Mutating a minibinder against a bacterial DUF5655 domain-containing protein

The target is a bacterial DUF5655 domain-containing protein.

Target sequence: MFTVDSLIAGKDPVVQRIYDRLIDVLAGLGPIGQDAKKTSIHLTAGEGGTAFAGVHPRRAGILLNVRTSAPIESPRVRKLEQVSRSRFHNEILLNAPEEVDAELAGWLGEAYGLSKPAD

Starting binder sequence: MSDLKEELSRKLAELNEFQDPYANEYYAWPYESNIEDYENAETDEEKEAVREFALRKFAEYMEEAKRR

Predicted complex (target, then binder):
């Protein structure tokens, strides 16, 4: 029912450009699953893993949620939530593809590593 | 012992069944980390700390979902 395309359809074209850049940057980390939910896309390390990031399309941007083992200390994080004793969710608003930069890639790489199936 | 893992799994299922269209994003997905913490805990003290945190988050998320 839900697809990446359906979640981005009807949004400003910049949303697709941001998403494409995210996927391009993430491709270097290893296998990436793209699990389209009702309102967001969950990014997983390969198939069947827990999501390390959630992508929520907005009219002209993406609200990205990154799961980390410590708070991201940056003004880019608009909302920080400790979701368990060991994990934090960090909300970052992306308004342009250029905001998917080396700094963000580093955070996503750490998040990917935490959720990569070891077993 | 494994009763706590089952308890947290049932709570995850409750969070995931809310009619709120964002329930998976805002409640179920965040909550999954508590199950992982429980599975990774090595001592009874760590397991109890995980349980205390998880029950607090569950109550918080249930209250947020009910206010919608």
């Amino acid at each position: 029912m839900f697809t990446v395309d359906s979640l981005i359809a009807g949004k400003d074209p910049v949303v697709q450009r941001i998403y494409d850049r995210l996927i391009d940057v993430l491709a270097g980390l290893g296998p990436i699953g793209q699990d389209a939910k009702k309102t967001s896309i969950h990014l997983t390390a390969g198939e069947g893993g827990t999501a390390f990031a959630g992508v929520h399309p907005r009219r002209a941007g993406i609200l990205l949620n990154v799961r980390t083992s410590a708070p991201i200390e940056s003004p880019r994080v608009r909302k920080l939530e400790q979701v368990s004793r060991s994990r934090f969710h960090n909300e970052i608003l992306l308004n342009a593809p250029e905001e998917v930069d080396a700094e963000l890639a580093g955070w996503l790489g750490e998040a990917y590593g935490l959720s990569k199936p070891a077993d | 012992m494994s009763d706590l893992k089952e308890e947290l799994s049932r709570k995850l299922a409750e969070l995931n069944e809310f009619q709120d269209p964002y329930a998976n994003e805002y409640y179920a997905w965040p909550y999954e980390s508590n199950i992982e913490d429980y599975e990774n805990a090595e001592t009874d003290e760590e397991k109890e700390a995980v349980r205390e945190f998880a029950l607090r988050k569950f109550a918080e998320y249930m209250e947020e979902a009910k206010r919608r």

All structures and binding effects described here are computed predictions, not laboratory measurements.

Trial 1. The starting binder is the first incumbent, the design to beat. What happens when it receives the mutations P21Q, W29N and Y61K?

Prediction: The variant ranks worse. In the binder's second helix, Trp29 lies against target His42, Ala51, Ala53, Gly54, Asn65 and His89 and hydrogen bonds to the Ala51 backbone. The small, polar Asn29 keeps none of this, binder Gln21 loses the loop's contact with target Lys38, and the binder shifts. In its third helix, Lys61 trades a hydrogen bond to target Glu81 for a salt bridge, but sits near the like-charged target Lys79. Losing the broad indole ring is a likely cost, though it is not tested alone.

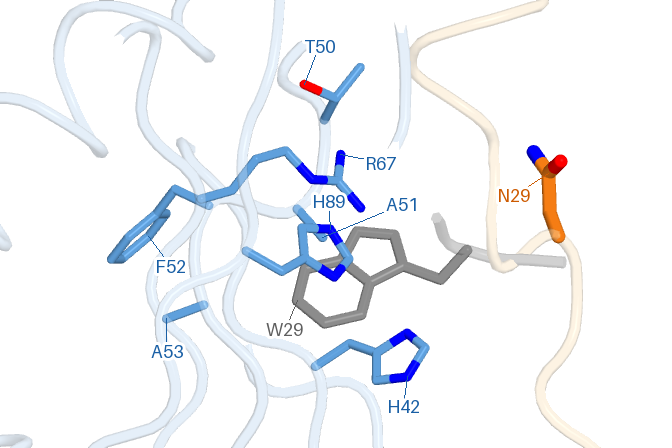
W29N near target His42, Ala51, Ala53 and His89, with the old side chain gray, the new one orange and target residues blue. Each close-up shows one of several predicted models, with close polar atoms joined by dashes; a bond that most other predictions lack is treated as absent in the text.

Trial 2. How does D37P, in the second helix, compare with the incumbent?

Prediction: Predicted affinity falls sharply. Binder Asp37 hydrogen bonds to target Ser84 and Ser86 and to the backbone of Arg85 and Ser86. Proline has no polar side chain to offer this loop and makes no lasting contact. It may also distort the helix, which would fit binder Trp29 losing its hydrogen bond to target Ala51.

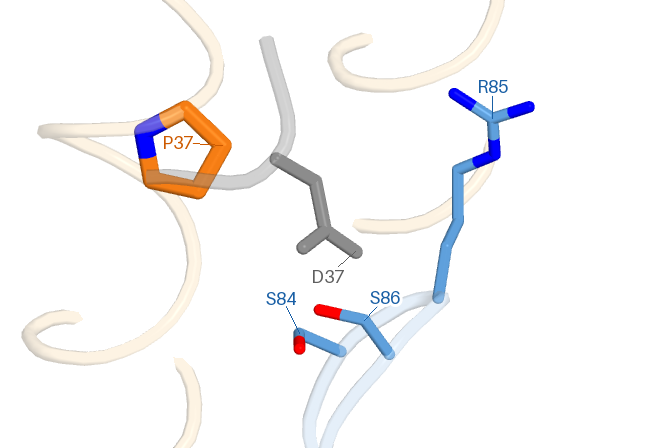
D37P beside target Ser84, Arg85 and Ser86.

Trial 3. What comes of combining N24D, D37W and V50Q?

Prediction: This design ranks far worse. In the incumbent, Asn24 only grazes the target, Asp37 holds the target's Ser84 to Ser86 segment, and Val50 in the third helix rests on target Arg85. The variant cannot be placed reliably on the target, so its contacts offer no way to divide the blame.

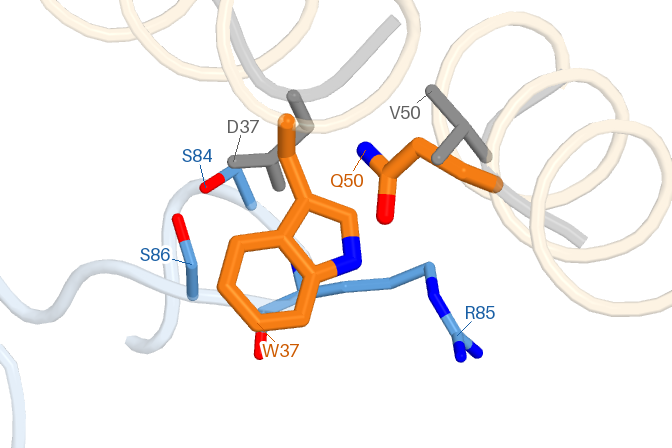
D37W and V50Q overlaid on the incumbent's pose, near target Ser84, Arg85 and Ser86.

Trial 4. What does D37W do by itself?

Prediction: It is expected to give a much weaker binder. Again no reliable binding position emerges, so this mutation alone suffices for the kind of loss seen in trial 3. A bulky indole probably cannot replace a carboxylate among the target's serine hydroxyls and backbone amides.

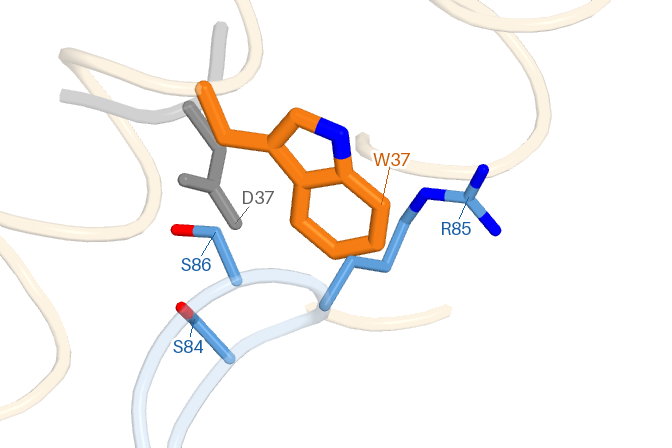
D37W overlaid on the incumbent's pose, beside target Ser84, Arg85 and Ser86.

Trial 5. How does the binder fare with P21A, A23E and P30Y?

Prediction: It ranks better and becomes the incumbent, carrying all three mutations forward. Binder Ala21 touches target Lys38 as proline did, and position 23 has no stable contact before or after. Binder Tyr30 keeps proline's contact with target Val83 but not His89, while binder Glu25 gains packing on target Thr39 and a hydrogen bond to the Ser40 backbone. Removing a proline from within the second helix may help, but no mutation is isolated.

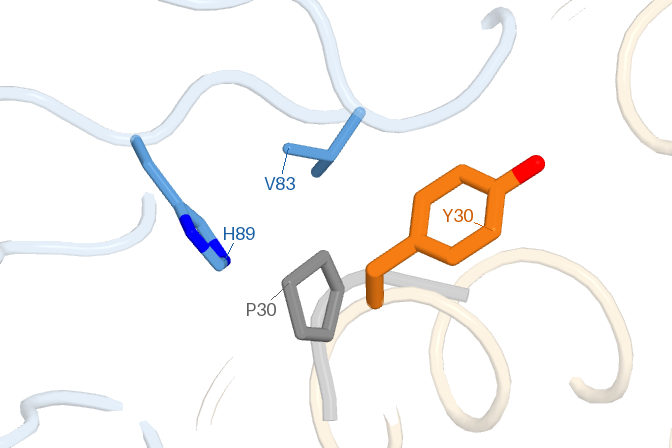
P30Y next to target Val83 and His89.

Trial 6. What is the effect of E25L, Y26N and E32R, all in the second helix?

Prediction: Together they are predicted to destabilize the complex greatly. Binder Glu25 nestles against the target loop from Lys37 to Ser40, hydrogen bonding to its backbone and to the Thr39 and Ser40 hydroxyls. Leucine cannot form these bonds and lies against target His42 and His56 instead. Binder Asn26 retains tyrosine's hydrogen bonds to target Glu81 and His89, and binder Arg32 still touches target Thr50, so suspicion falls mainly on E25L.

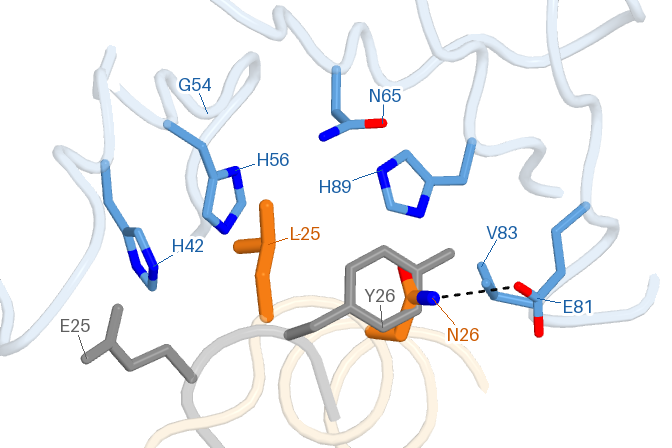
E25L and Y26N with target His42, His56, Glu81 and His89.

Trial 7. Where does the single mutation Y30V rank?

Prediction: It ranks far better, and the Val30 design is the new incumbent. Both side chains touch target Val83, so the contacts alone do not explain the gain. A compact hydrophobic group plausibly fits against that strand more comfortably than a long aromatic ring.

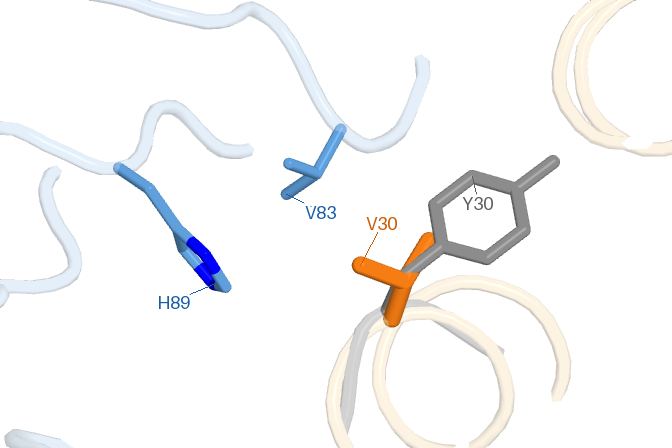
Y30V next to target Val83 and His89.

Trial 8. What follows from E32Q, which removes a negative charge?

Prediction: Predicted affinity is essentially unchanged, and the incumbent keeps Glu32. Glutamate and glutamine both rest on target Thr50, suggesting that this contact does not depend on charge.

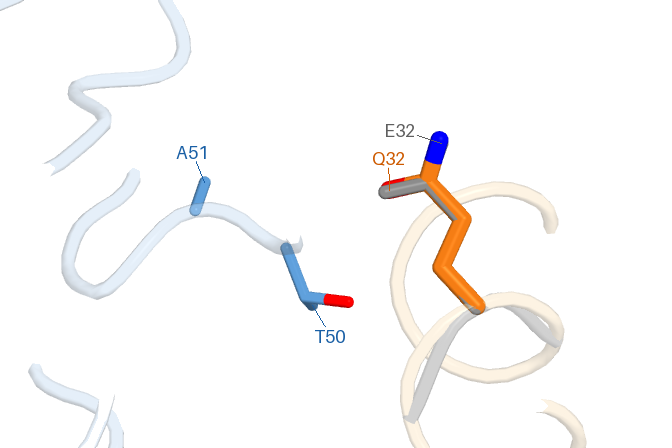
E32Q beside target Thr50 and Ala51.

Trial 9. How does the complex respond to V30F?

Prediction: The variant is predicted to bind much more weakly. Binder Val30 sits against target Val83, whereas Phe30 only brushes it. Farther away, binder Ala21 loses target Lys38, and binder Tyr22 loses target Ser40 and His56. Taken with trial 7, this suggests that an aromatic ring is too large for the best seating of the helix.

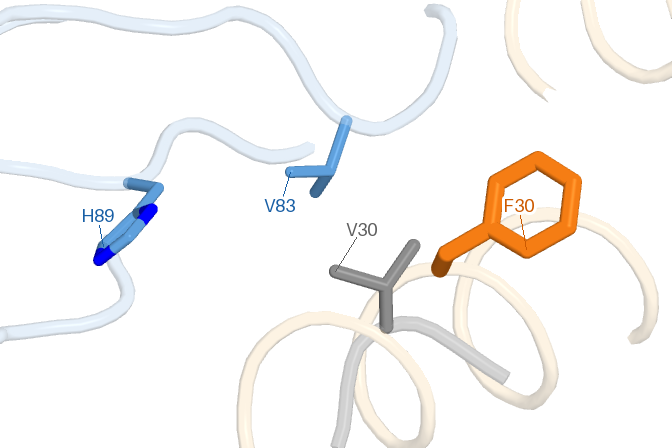
V30F next to target Val83 and His89.

Trial 10. What if Y22F is paired with V30P?

Prediction: The pair ranks far worse. Early in the binder's second helix, Tyr22 touches target Ser40 and His56, while Phe22, lacking the hydroxyl, keeps only His56. Binder Pro30 reaches target His89 as well as Val83, but lacks the amide hydrogen that a regular helix uses. Either mutation could contribute to the loss.

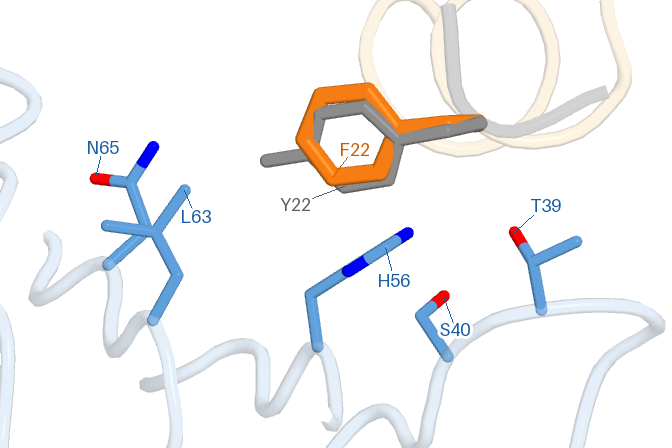
Y22F among target Thr39, Ser40 and His56.

Trial 11. What results from the aromatic mutations A21W, E25Y and Y61F?

Prediction: Predicted affinity drops steeply. Binder Tyr25 hydrogen bonds to target Asn65 but abandons glutamate's network with the target's Lys37 to Ser40 loop. Binder Trp21 leaves target Lys38 and merely skims Thr39, and binder Phe61, with no hydroxyl, loses target Glu81. The larger rings apparently fail to make up for the missing polar bonds, though the individual costs are unknown.

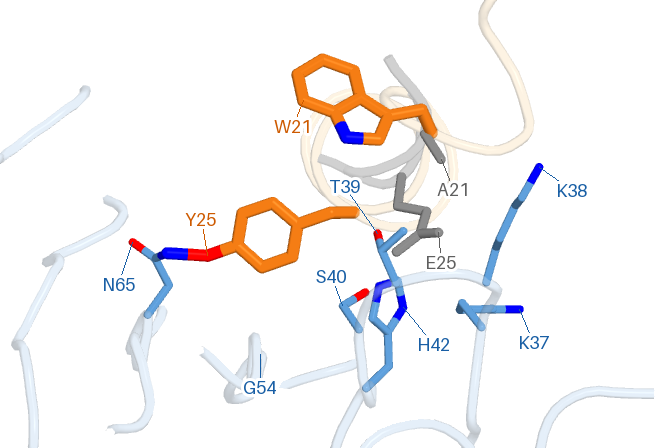
E25Y and A21W near target Lys38, Thr39, Ser40 and Asn65.

Trial 12. How do S33Y and F53Y perform together?

Prediction: The design is expected to be a weaker binder. In its second helix, Tyr33 exchanges serine's hydrogen bond to target Arg67 for one to His89, and lies against target Thr50, Arg67, Val83 and His89. In its third helix, Tyr53 keeps phenylalanine's contacts with target Gln82, Ser84 and Arg85 but loses Val83. Binder Trp29, Glu32 and Asp37 also give up some contact, so the added bulk may crowd neighboring interactions.

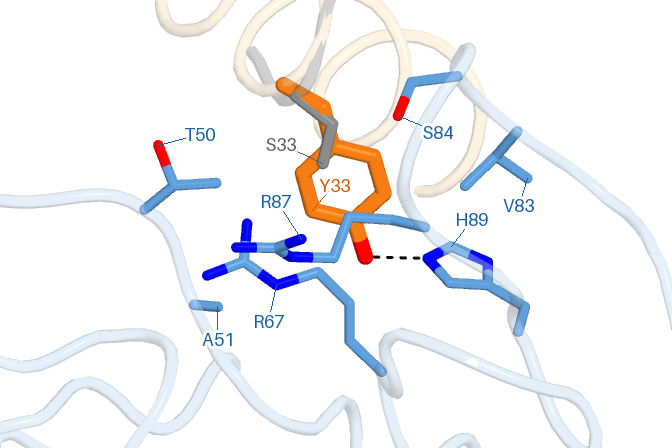
S33Y among target Thr50, Arg67, Val83 and His89.

Trial 13. What happens when D37E lengthens the side chain by one carbon?

Prediction: The variant ranks about level with the incumbent, which keeps Asp37. Binder Glu37 makes the same hydrogen bonds to target Ser84 and Ser86, including the Ser86 backbone. Set beside proline and tryptophan, this implies that the carboxylate matters more than its exact reach.

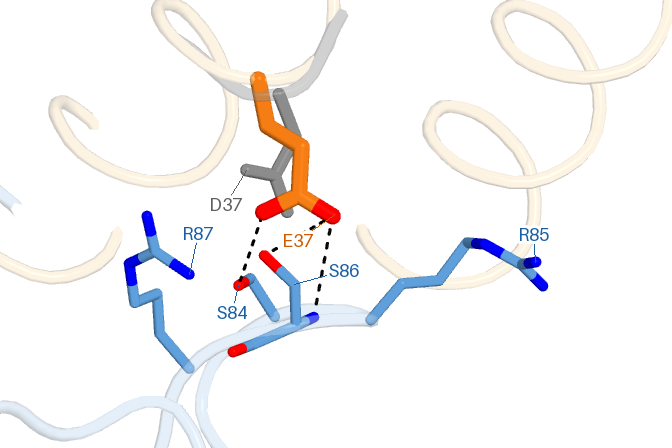
D37E beside target Ser84, Arg85, Ser86 and Arg87.

Trial 14. What does E25L do on its own?

Prediction: It is predicted to destabilize the complex severely. Binder Leu25 still touches target Lys37 and Thr39, but glutamate's hydrogen bonds to target Lys38, Thr39 and Ser40 are gone. Nonpolar contact seems a poor substitute at this loop, and this mutation could account for the loss in trial 6.

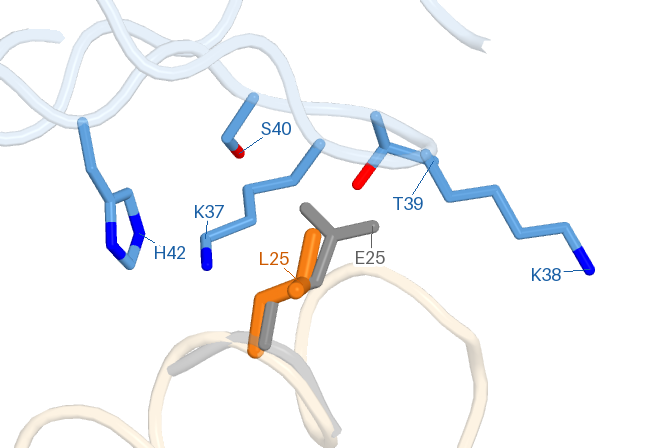
E25L with target Lys37, Lys38, Thr39 and Ser40.

Trial 15. How does a design with S2N, N24A and V30P compare?

Prediction: It ranks worse. Binder positions 2, near the amino terminus, and 24, in the second helix, make no persistent target contact in either design. Binder Pro30 again adds target His89 to the Val83 contact, while binder Tyr22 loses target Ser40. Proline's strain on the helix is the likeliest cause, although the other mutations could act indirectly.

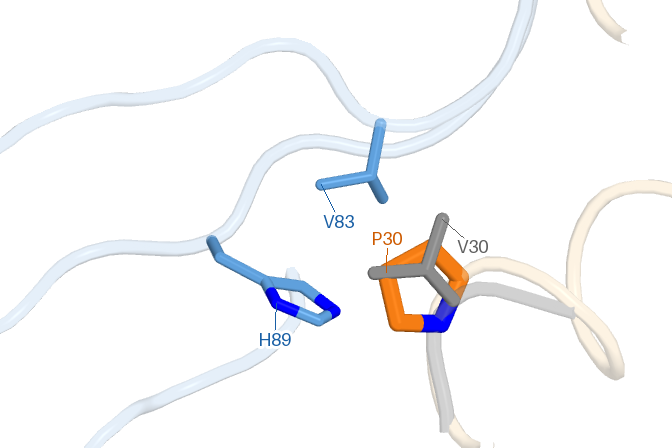
V30P next to target Val83 and His89.

Trial 16. What is the outcome of N16S, in the first helix, with A21G, in the loop that follows?

Prediction: Predicted affinity rises, and both mutations pass into the new incumbent. Binder position 16 has no stable target contact either way, and Gly21 gives up alanine's contact with target Lys38 and scarcely reaches Thr39. The gains appear next door: binder Asp20 forms a salt bridge with target Lys38, and the binder's Tyr22 backbone hydrogen bonds to target Thr39. Glycine's flexibility may let the loop settle into this arrangement, but its effect is not separated from that of N16S.

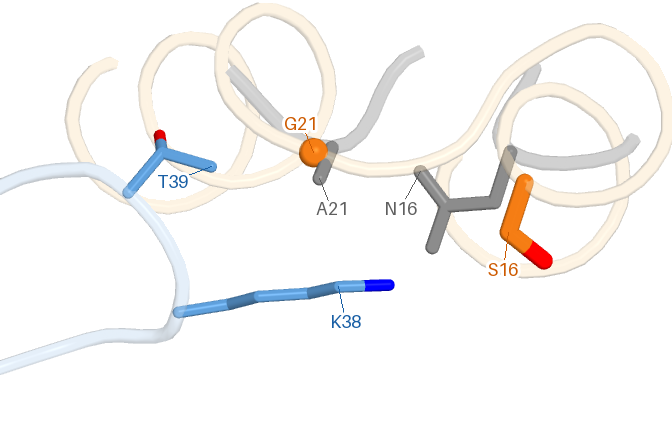
A21G and N16S, shown with target Lys38 and Thr39.

Trial 17. What do W29V, V30L and D37P do in combination?

Prediction: The variant is predicted to bind far more weakly. Binder Val29 reaches only target Val83 and His89, leaving most of tryptophan's broad patch uncovered. Binder Leu30 no longer holds target Val83, and binder Pro37 loses the hydrogen bonds around target Ser84 to Ser86. The binder shifts, and its Asp20 and Tyr22 lose their new bonds. All three mutations may share the blame.

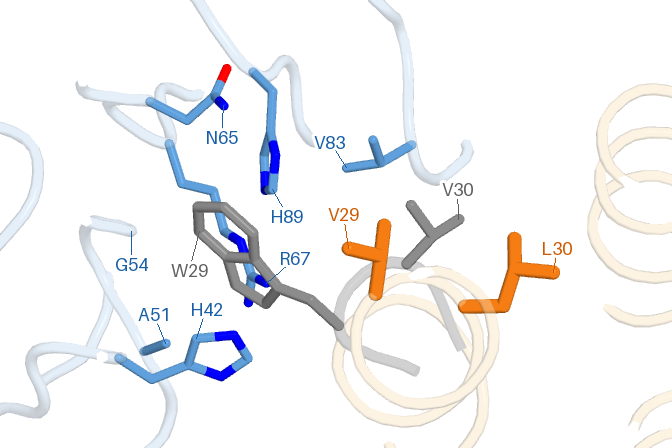
W29V and V30L near target His42, Ala51, Asn65, Val83 and His89.

The best design overall is the incumbent from trial 16. It carries N16S, P21G, A23E and P30V relative to the starting binder, ranks far better than that design, and has a confidently predicted interface.

Final binder sequence: MSDLKEELSRKLAELSEFQDGYENEYYAWVYESNIEDYENAETDEEKEAVREFALRKFAEYMEEAKRR

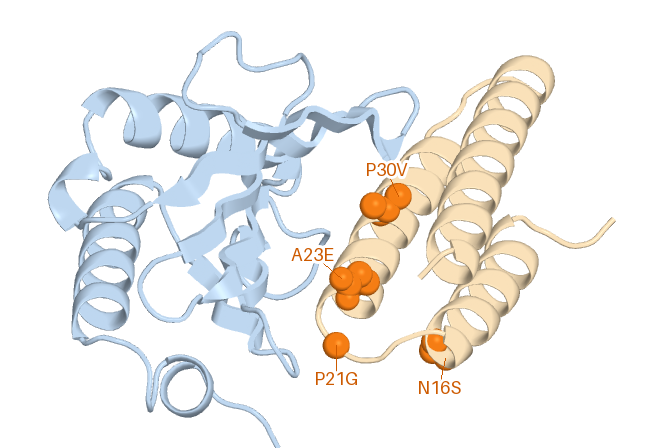
The whole final complex, with the target pale blue, the binder pale orange and the side chains that differ from the start as orange spheres.

What does this target want from a binder? The predictions favor a helix with a carboxylate at each of two target loops: binder Glu25 at target Lys37 to Ser40, and binder Asp37 or Glu37 around target Ser84 to Ser86. Between them, they favor compact Val30 against target Val83, and broad Trp29 across the target's strands, though the tryptophan is only ever changed alongside other mutations. A glycine at binder position 21, tested together with Ser16, appears to help binder Asp20 and Tyr22 engage target Lys38 and Thr39.

The modelled interface also uses binder Ser33 and Glu36 as polar partners for target Arg67, binder Phe53 as a ring along target Gln82 to Arg85, and binder Tyr26, Lys57 and Tyr61 as polar partners for target Glu81. None of these is tested singly. Binder position 32 accepts either glutamate or glutamine.

The predictions disfavor leucine at binder position 25, proline or tryptophan at 37, and aromatic rings in place of valine at 30. Combined mutations also argue, less directly, against proline at 30, tyrosine at 25 or 33, and small side chains at 29.